Q: What is the target?

A: A DUF47 family protein from a Tissierellia bacterium; the sequence may be just one domain of it.

Q: Here is the target: MGRLKRRKPNDYFAMFSQGAAISQRAARALEHALSSGNVDTEEMRAIKKIEHEGDTHVHRSLDEIEKAFITPFDSEKMADIVRGIENLTDAIDQISRHFYMMRIQTTDPFIEKFVALLIETTDHLVNLTNNMHDHKRHPDIVKQAIIEINHVENIGDQTYQQAVYELFDGTKDAIDVFRLHTLYDQLESALDVCEDIADNIETILITLS

And the starting 70-residue minibinder: SDDDDDEAKEMVKQLIKQLEKVIAHIKALLEMNRQSPDGDPEEEARLEKMLAQFEEIKRMAEELEERMNQ

The two are predicted to dock like this:
């Protein structure tokens, strides 16, 4: 069984769901590192290992797409999905790095809200990618997952606006303002990345109908 | 090393970009406060002081970036 063996379409859809599962693990590790009410720096640093798994998965997936004789849809569009999912895992790793590099040692209600939203959106991304192969039989599952990801991003944008507004309420010095503004921006950006993945998938599935 | 120098230059560029975002938000809050009939002069003064702090930090970062490119 060589690498020239013809693959079933579901093997290629599994690349997306496997990548999404790695991003979900990164989000859950981020949540766990905050679960005591204080930031666990060693658990934050350990998220880099999950990002390395995601990077390895992307590299393997792109190589398989490049060498494939037949793919279920345009190979460049498949590569865009795979890269997009890794961008999410990388964004979560960047959040974890900001925690320990900026010495953010405590959480707050906005951080907790963003992380809960990140858990929700990565759960929906896993559900979406698990069901892409069967989108004609179960179109409502795929459509609902995309709607939920977009809804989470809308909540994230609203959360960001309130968080930044309160950040300048006079209780924090310039250093703390900078630390938290950067963190809130990164957290909201991760939700945007997931929405971009979902929008790309939606466009592709429309063209396959 | 060359890799460490490039990382330091990129870090300074990202710092300046983030400072620009913070400065923009403070300016937006100042505009809102100045236009509001309920605007608080103590809040305006506090925001102007914080804006000055971030503008000075940004100026120092830009000077550092210029020196790194020499």
């Amino acid at each position: 069984m060589g690498r020239l063996k013809r693959r079933k379409p579901n093997d290629y859809f599994a690349m997306f769901s496997q990548g999404a599962a790695i991003s979900q693990r990164a989000a859950r590790a981020l949540e766990h590192a905050l679960s005591s009410g204080n930031v666990d720096t060693e658990e934050m640093r350990a998220i880099k290992k999950i990002e390395h798994e995601g990077d390895t998965h992307v590299h393997r997936s792109l190589d398989e797409i490049e060498k494939a004789f037949i793919t279920p849809f345009d190979s460049e569009k498949m590569a865009d999905i795979v890269r997009g999912i890794e961008n999410l895992t990388d964004a979560i790793d960047q959040i974890s790095r900001h925690f320990y590099m900026m010495r953010i040692q405590t959480t707050d209600p906005f951080i907790e809200k963003f992380v809960a939203l990140l858990i929700e959106t990565t759960d929906h991304l896993v559900n979406l990618t698990n069901n892409m192969h069967d989108h004609k039989r179960h179109p409502d599952i795929v459509k609902q997952a995309i709607i939920e990801i977009n809804h989470v991003e809308n909540i994230g944008d609203q959360t960001y606006q309130q968080a930044v507004y309160e950040l300048f309420d006079g209780t924090k010095d310039a250093i703390d303002v900078f630390r938290l503004h950067t963190l809130y921006d990164q957290l909201e950006s991760a939700l945007d990345v997931c929405e971009d993945i979902a929008d790309n998938i939606e466009t592709i599935l429309i063209t396959l109908s | 090393s060359d890799d460490d120098d490039d990382e330091a230059k990129e870090m300074v560029k990202q710092l300046i970009k983030q400072l620009e975002k913070v400065i923009a938000h403070i300016k937006a809050l100042l505009e809102m406060n100045r236009q509001s009939p309920d605007g608080d002069p103590e809040e305006e003064a506090r925001l102007e002081k914080m804006l000055a702090q971030f503008e000075e930090i940004k100026r120092m970062a830009e000077e550092l970036e210029e020196r790194m490119n020499q």

Where do they meet?

A: Two binder helices cover a largely hydrophobic helical patch around target F168 and F178, bordered by Y160, H181, D185 and the loop from D169 to D173. All structures are models, and every verdict on binding is calculated, not measured. Each variant is compared with the parent, the best design so far.

Q: What does Q18Y + M50N do?

A: Binder Q18, on helix 1, rests on target F178 and T182; M50, on helix 2, covers F168 and V177. Predicted binding is sharply reduced, with no reliable placement. Tyrosine may crowd the site, or polar asparagine may leave hydrophobic surface uncovered.

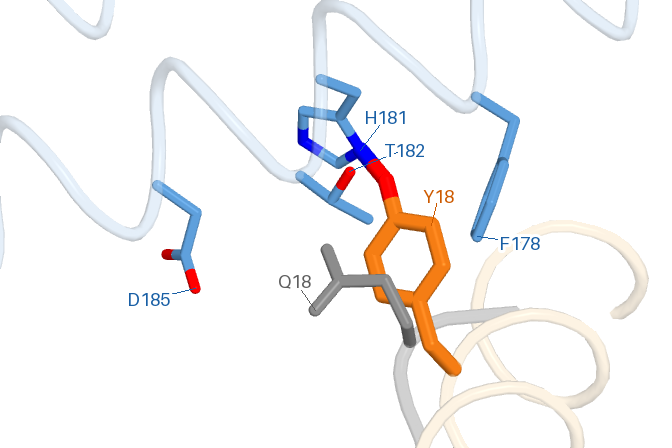
Q18Y near target F178 and T182, with the old side chain gray, the new one orange and target residues blue. Here and below, any dashes link polar atoms that lie close in one sampled model; a bond that most other predictions lack is treated as absent in the text.

Q: And L15Y + L19F + R46M + M50Q?

A: Both leucines contact target F178. Binder R46 hydrogen-bonds to the backbone of target F168 and touches G170, while M50 covers F168 and V177. This ranks worse, and its pose is uncertain. Crowding at F178 or the lost hydrogen bond could be responsible.

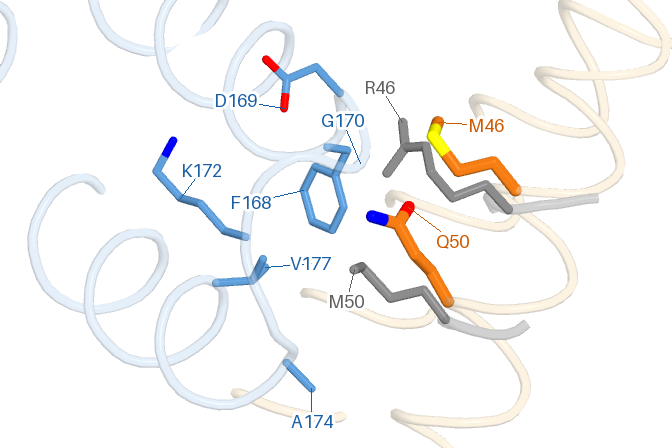
R46M + M50Q beside target F168, G170 and V177.

Q: What about L47F + F54W?

A: Binder L47 grazes target F168, and F54 sits against A174, V177 and F178. Predicted binding is reduced. The new rings keep those partners, but binder R46 loses target G170 and M50 loses V177, suggesting that added bulk displaces helix 2.

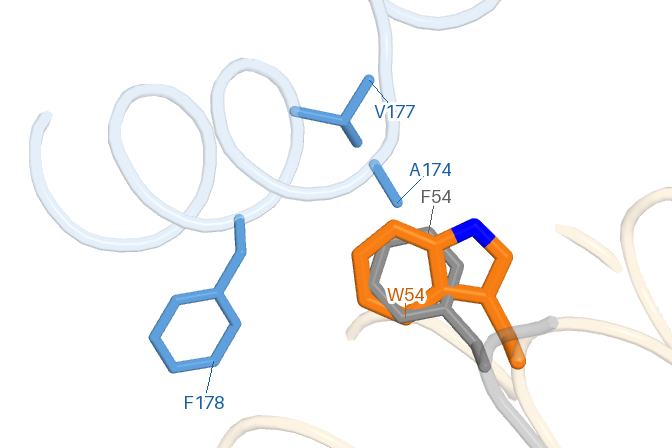
F54W beside target A174, V177 and F178.

Q: How does H25F + L29F + R46A + F54L fare?

A: Binder H25 touches target Y160, V164 and F168 and hydrogen-bonds to H181; L29 meets Y165 and F168. R46 holds the target loop, and F54 covers A174, V177 and F178. The variant ranks far worse, without a dependable pose. Neither phenylalanine nor alanine can supply the old hydrogen bonds, though no single substitution can be blamed.

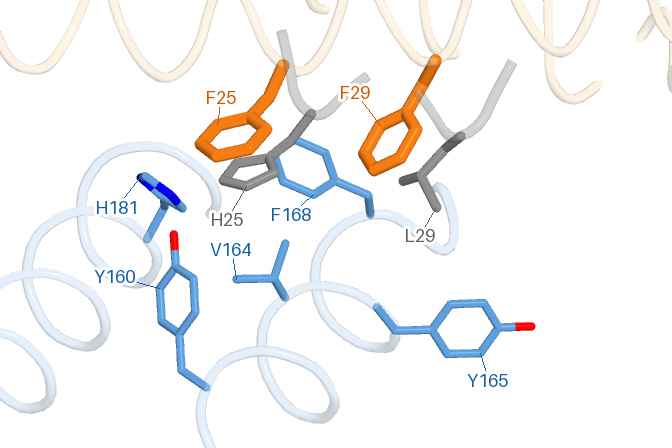
H25F + L29F near target Y160, Y165, F168 and H181.

Q: And Q18E + K21R + L29G + L47E?

A: Binder Q18 contacts target F178 and T182, K21 forms a salt bridge with D185, and both leucines reach F168, L47 only faintly. Predicted binding is greatly reduced, and the model settles on no clear complex. Glycine may weaken the helix, and the glutamates bring charge near aromatic surface.

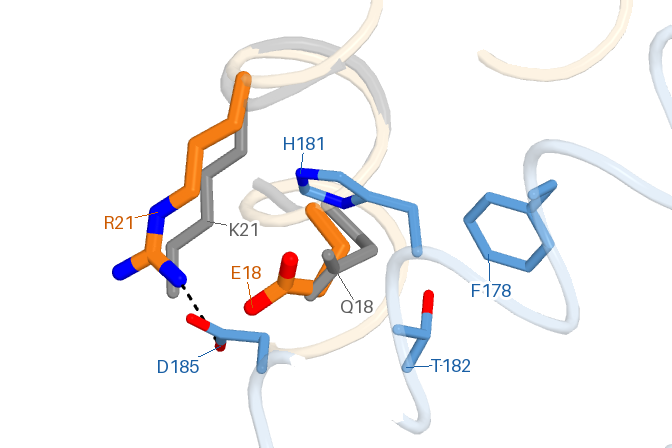
Q18E + K21R near target F178, T182 and D185.

Q: What happens with L47G + F54W?

A: Binder L47 brushes target F168, while F54 lies on A174, V177 and F178. It ranks far worse, with no trustworthy pose. Tryptophan also appeared in the milder L47F variant, so glycine plausibly adds harm by removing packing and loosening helix 2.

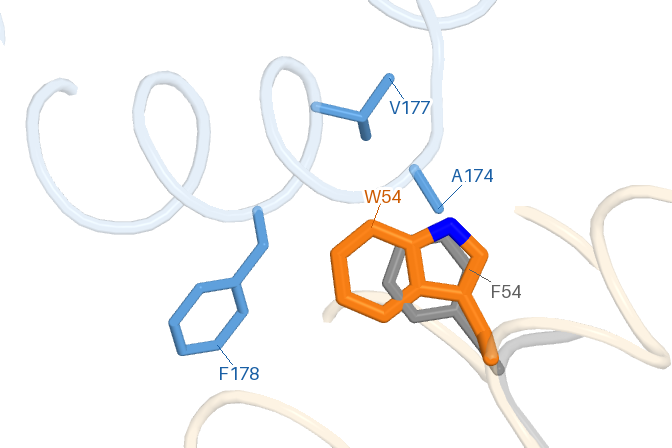
F54W with target A174, V177 and F178.

Q: What about K21I alone?

A: Binder K21 pairs with target D185, and with the substitution predicted binding is reduced. Isoleucine contacts target H181 instead, and binder M11 gains M101. These contacts apparently do not repay the lost salt bridge.

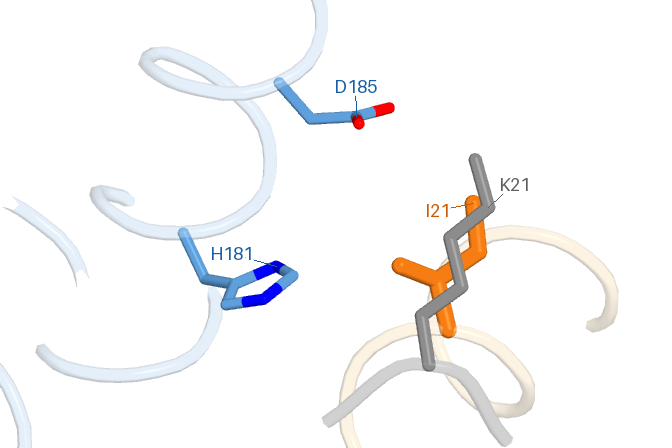
K21I beside target H181 and D185.

Q: And I26F?

A: Binder I26, on helix 1, nestles against target F168. The variant ranks far worse and cannot be placed with confidence. Phenylalanine is hydrophobic too, so its size or shape is the likely problem.

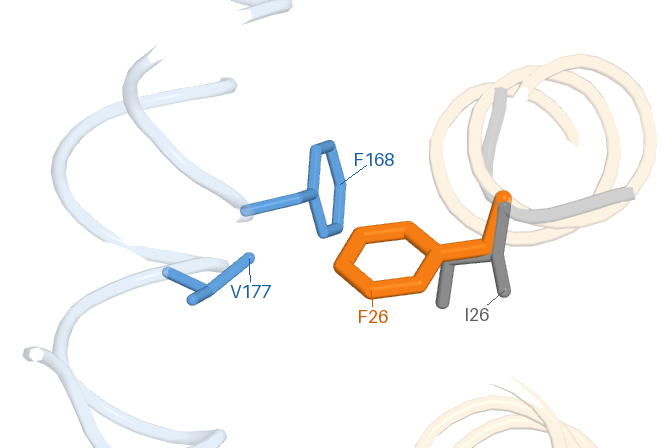
I26F, overlaid on the parent's pose, near target F168 and V177.

Q: How about L15I + Q53K?

A: Binder L15 contacts target F178, and Q53, on helix 2, skims A174. Predicted binding is improved, making this the parent. Both new residues keep the same partners, while binder M50 trades target V177 for A174. The contacts do not clearly explain the gain, and neither substitution is tested alone.

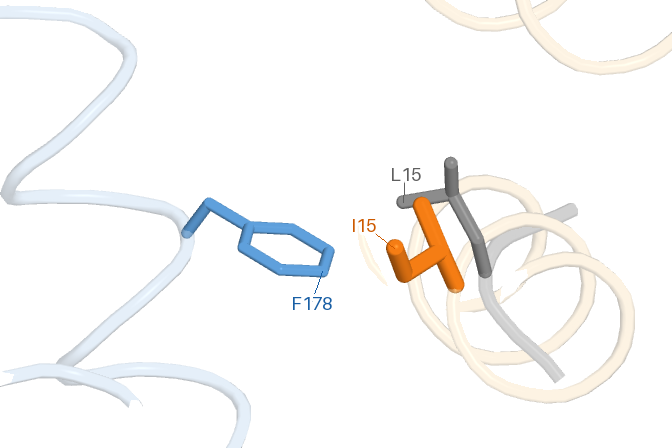
L15I beside target F178.

Q: What does I15V + E43M + M50R + I57V do?

A: Binder I15 touches target F178, M50 touches A174, I57 only grazes A174, and E43 has no lasting contact. This ranks far worse, leaving the pose unresolved. Arginine may be ill-suited to the hydrophobic patch, and both valines offer less packing surface.

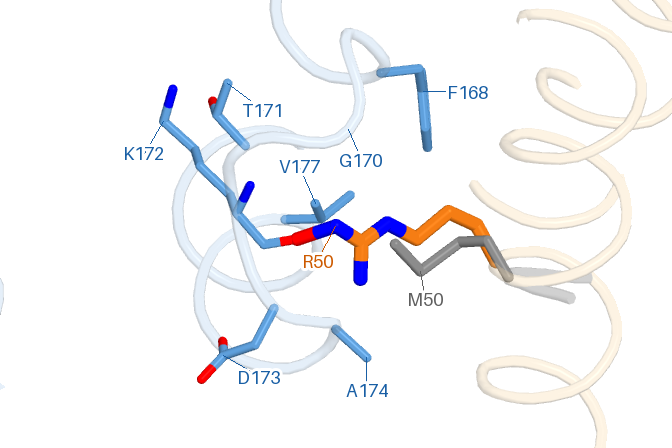
M50R near target F168, A174 and V177.

Q: And R46I?

A: In this parent, binder R46 lies against target G170. Predicted binding is strongly reduced, with no convincing pose. A short, branched, nonpolar side chain probably cannot match arginine's reach and polarity beside this loop.

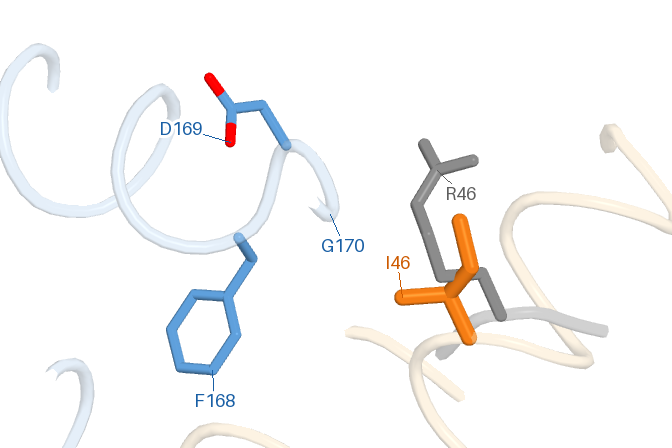
R46I near target F168, D169 and G170.

Q: What about H25D?

A: Binder H25 now contacts target Y160, V164 and F168. The variant ranks far better and becomes the parent. Aspartate hydrogen-bonds to Y160 and H181 while still touching V164; binder R46 also gains target D169, and L47 gains F168. The compact carboxylate probably suits these donors and lets helix 2 settle closer.

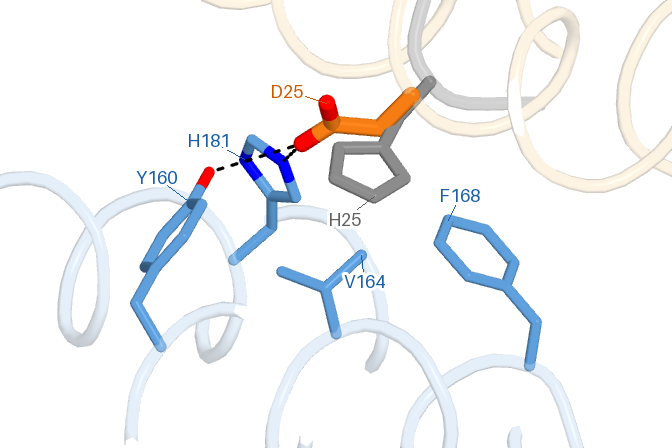
H25D among target Y160, V164, F168 and H181.

Q: How does M11A + R46K compare?

A: Binder M11 lightly touches target M101, and R46 rests against D169. Predicted binding is reduced. Alanine makes no consistent contact, and lysine only brushes D169. Positive charge alone may not replace arginine's broad tip, but losing methionine could also matter.

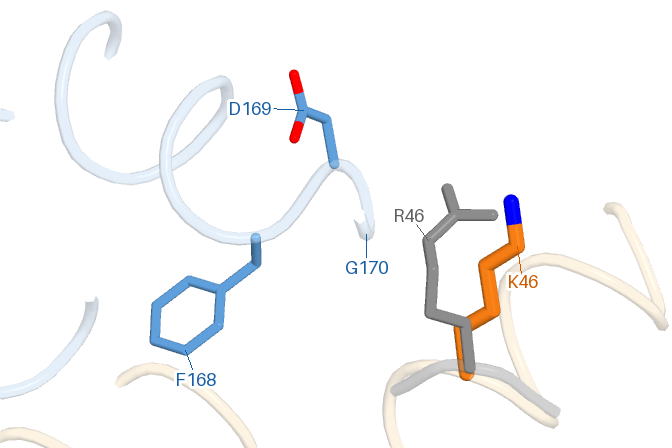
R46K near target F168, D169 and G170.

Q: And E42A?

A: Binder E42, on helix 2, has no regular target partner. Predicted binding is essentially unchanged, so the parent stays. Binder K21 gains a contact with target D185, but alanine itself makes none, consistent with a position outside the interface.

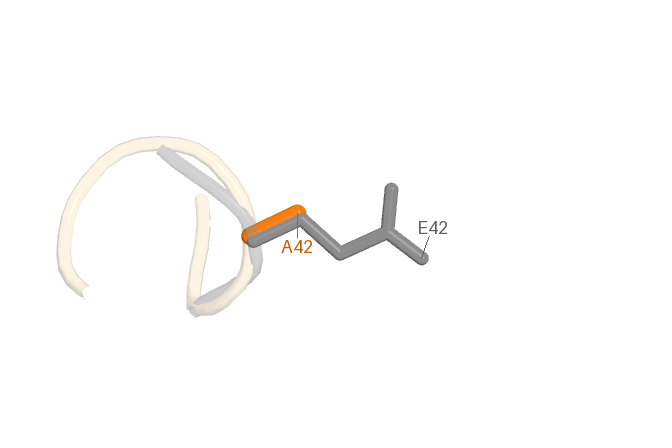
E42A, with no target residue close enough to draw.

Q: What about I15M + Q18E + R46E + M50A?

A: Binder I15 now just skims target F178, Q18 meets F178 and T182, R46 meets D169, and M50 covers F168 and A174. It ranks far worse, with no credible pose. Glutamate at 46 may repel D169, and alanine at 50 may leave a gap.

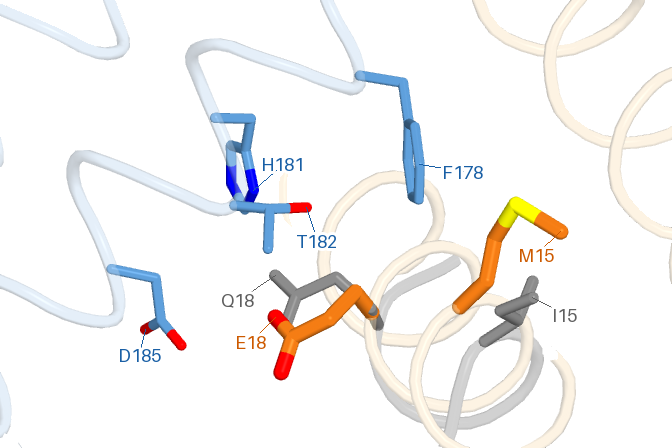
Q18E + I15M near target F178 and T182.

Q: And Q18N + L19I + E48Q + I57M?

A: Binder Q18 contacts target F178 and T182, L19 contacts F178, I57 grazes A174, and E48 has no stable partner. Predicted binding is improved, and all four are kept. N18 and I19 hold F178, though T182 is lost, and Q48 stays uninvolved. M57 lightly reaches A174, I175 and F178, while binder K53 settles onto A174. A closer fit around that patch may help, but the credit cannot be divided.

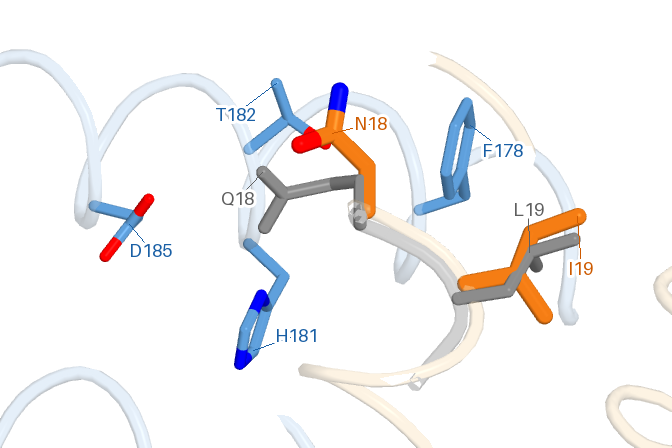
Q18N + L19I near target F178 and T182.

Q: Which design is best overall?

A: That last variant, carrying L15I + Q18N + L19I + H25D + E48Q + Q53K + I57M. It ranks far better than the start, and its interface is confidently predicted.

Its sequence is: SDDDDDEAKEMVKQIIKNIEKVIADIKALLEMNRQSPDGDPEEEARLQKMLAKFEEMKRMAEELEERMNQ

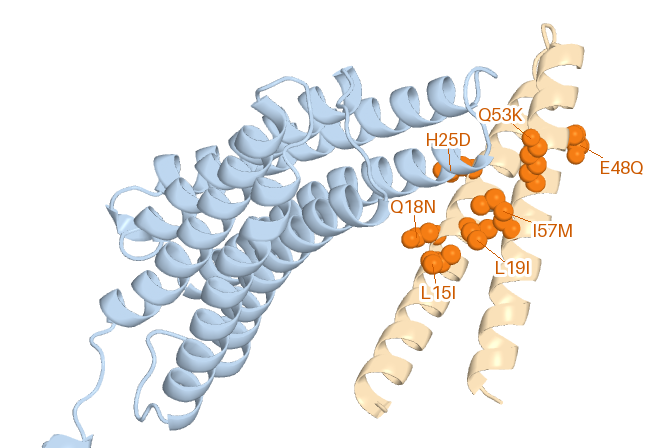
The final complex, target pale blue and binder pale orange, with side chains that differ from the start as orange spheres.

Q: What does this target want from a binder?

A: The predictions favor a snug hydrophobic center with polar partners around it. Binder V22, I26, L29, L47 and M50 surround target F168, while N18, I19 and F54 cover F178; M50 and F54 also meet A174 and V177. At the edges, the clearest preference is aspartate at binder 25, accepting hydrogen bonds from target Y160 and H181. Lysine at 21 suits target D185, and arginine at 46 suits the loop at D169.

They disfavor phenylalanine at 26 and isoleucine at 21 or 46, each tested alone. With less certainty, because the substitutions came in groups, they also argue against larger rings around F178, glycine in the contacting helices, and polar, charged or very small replacements for M50.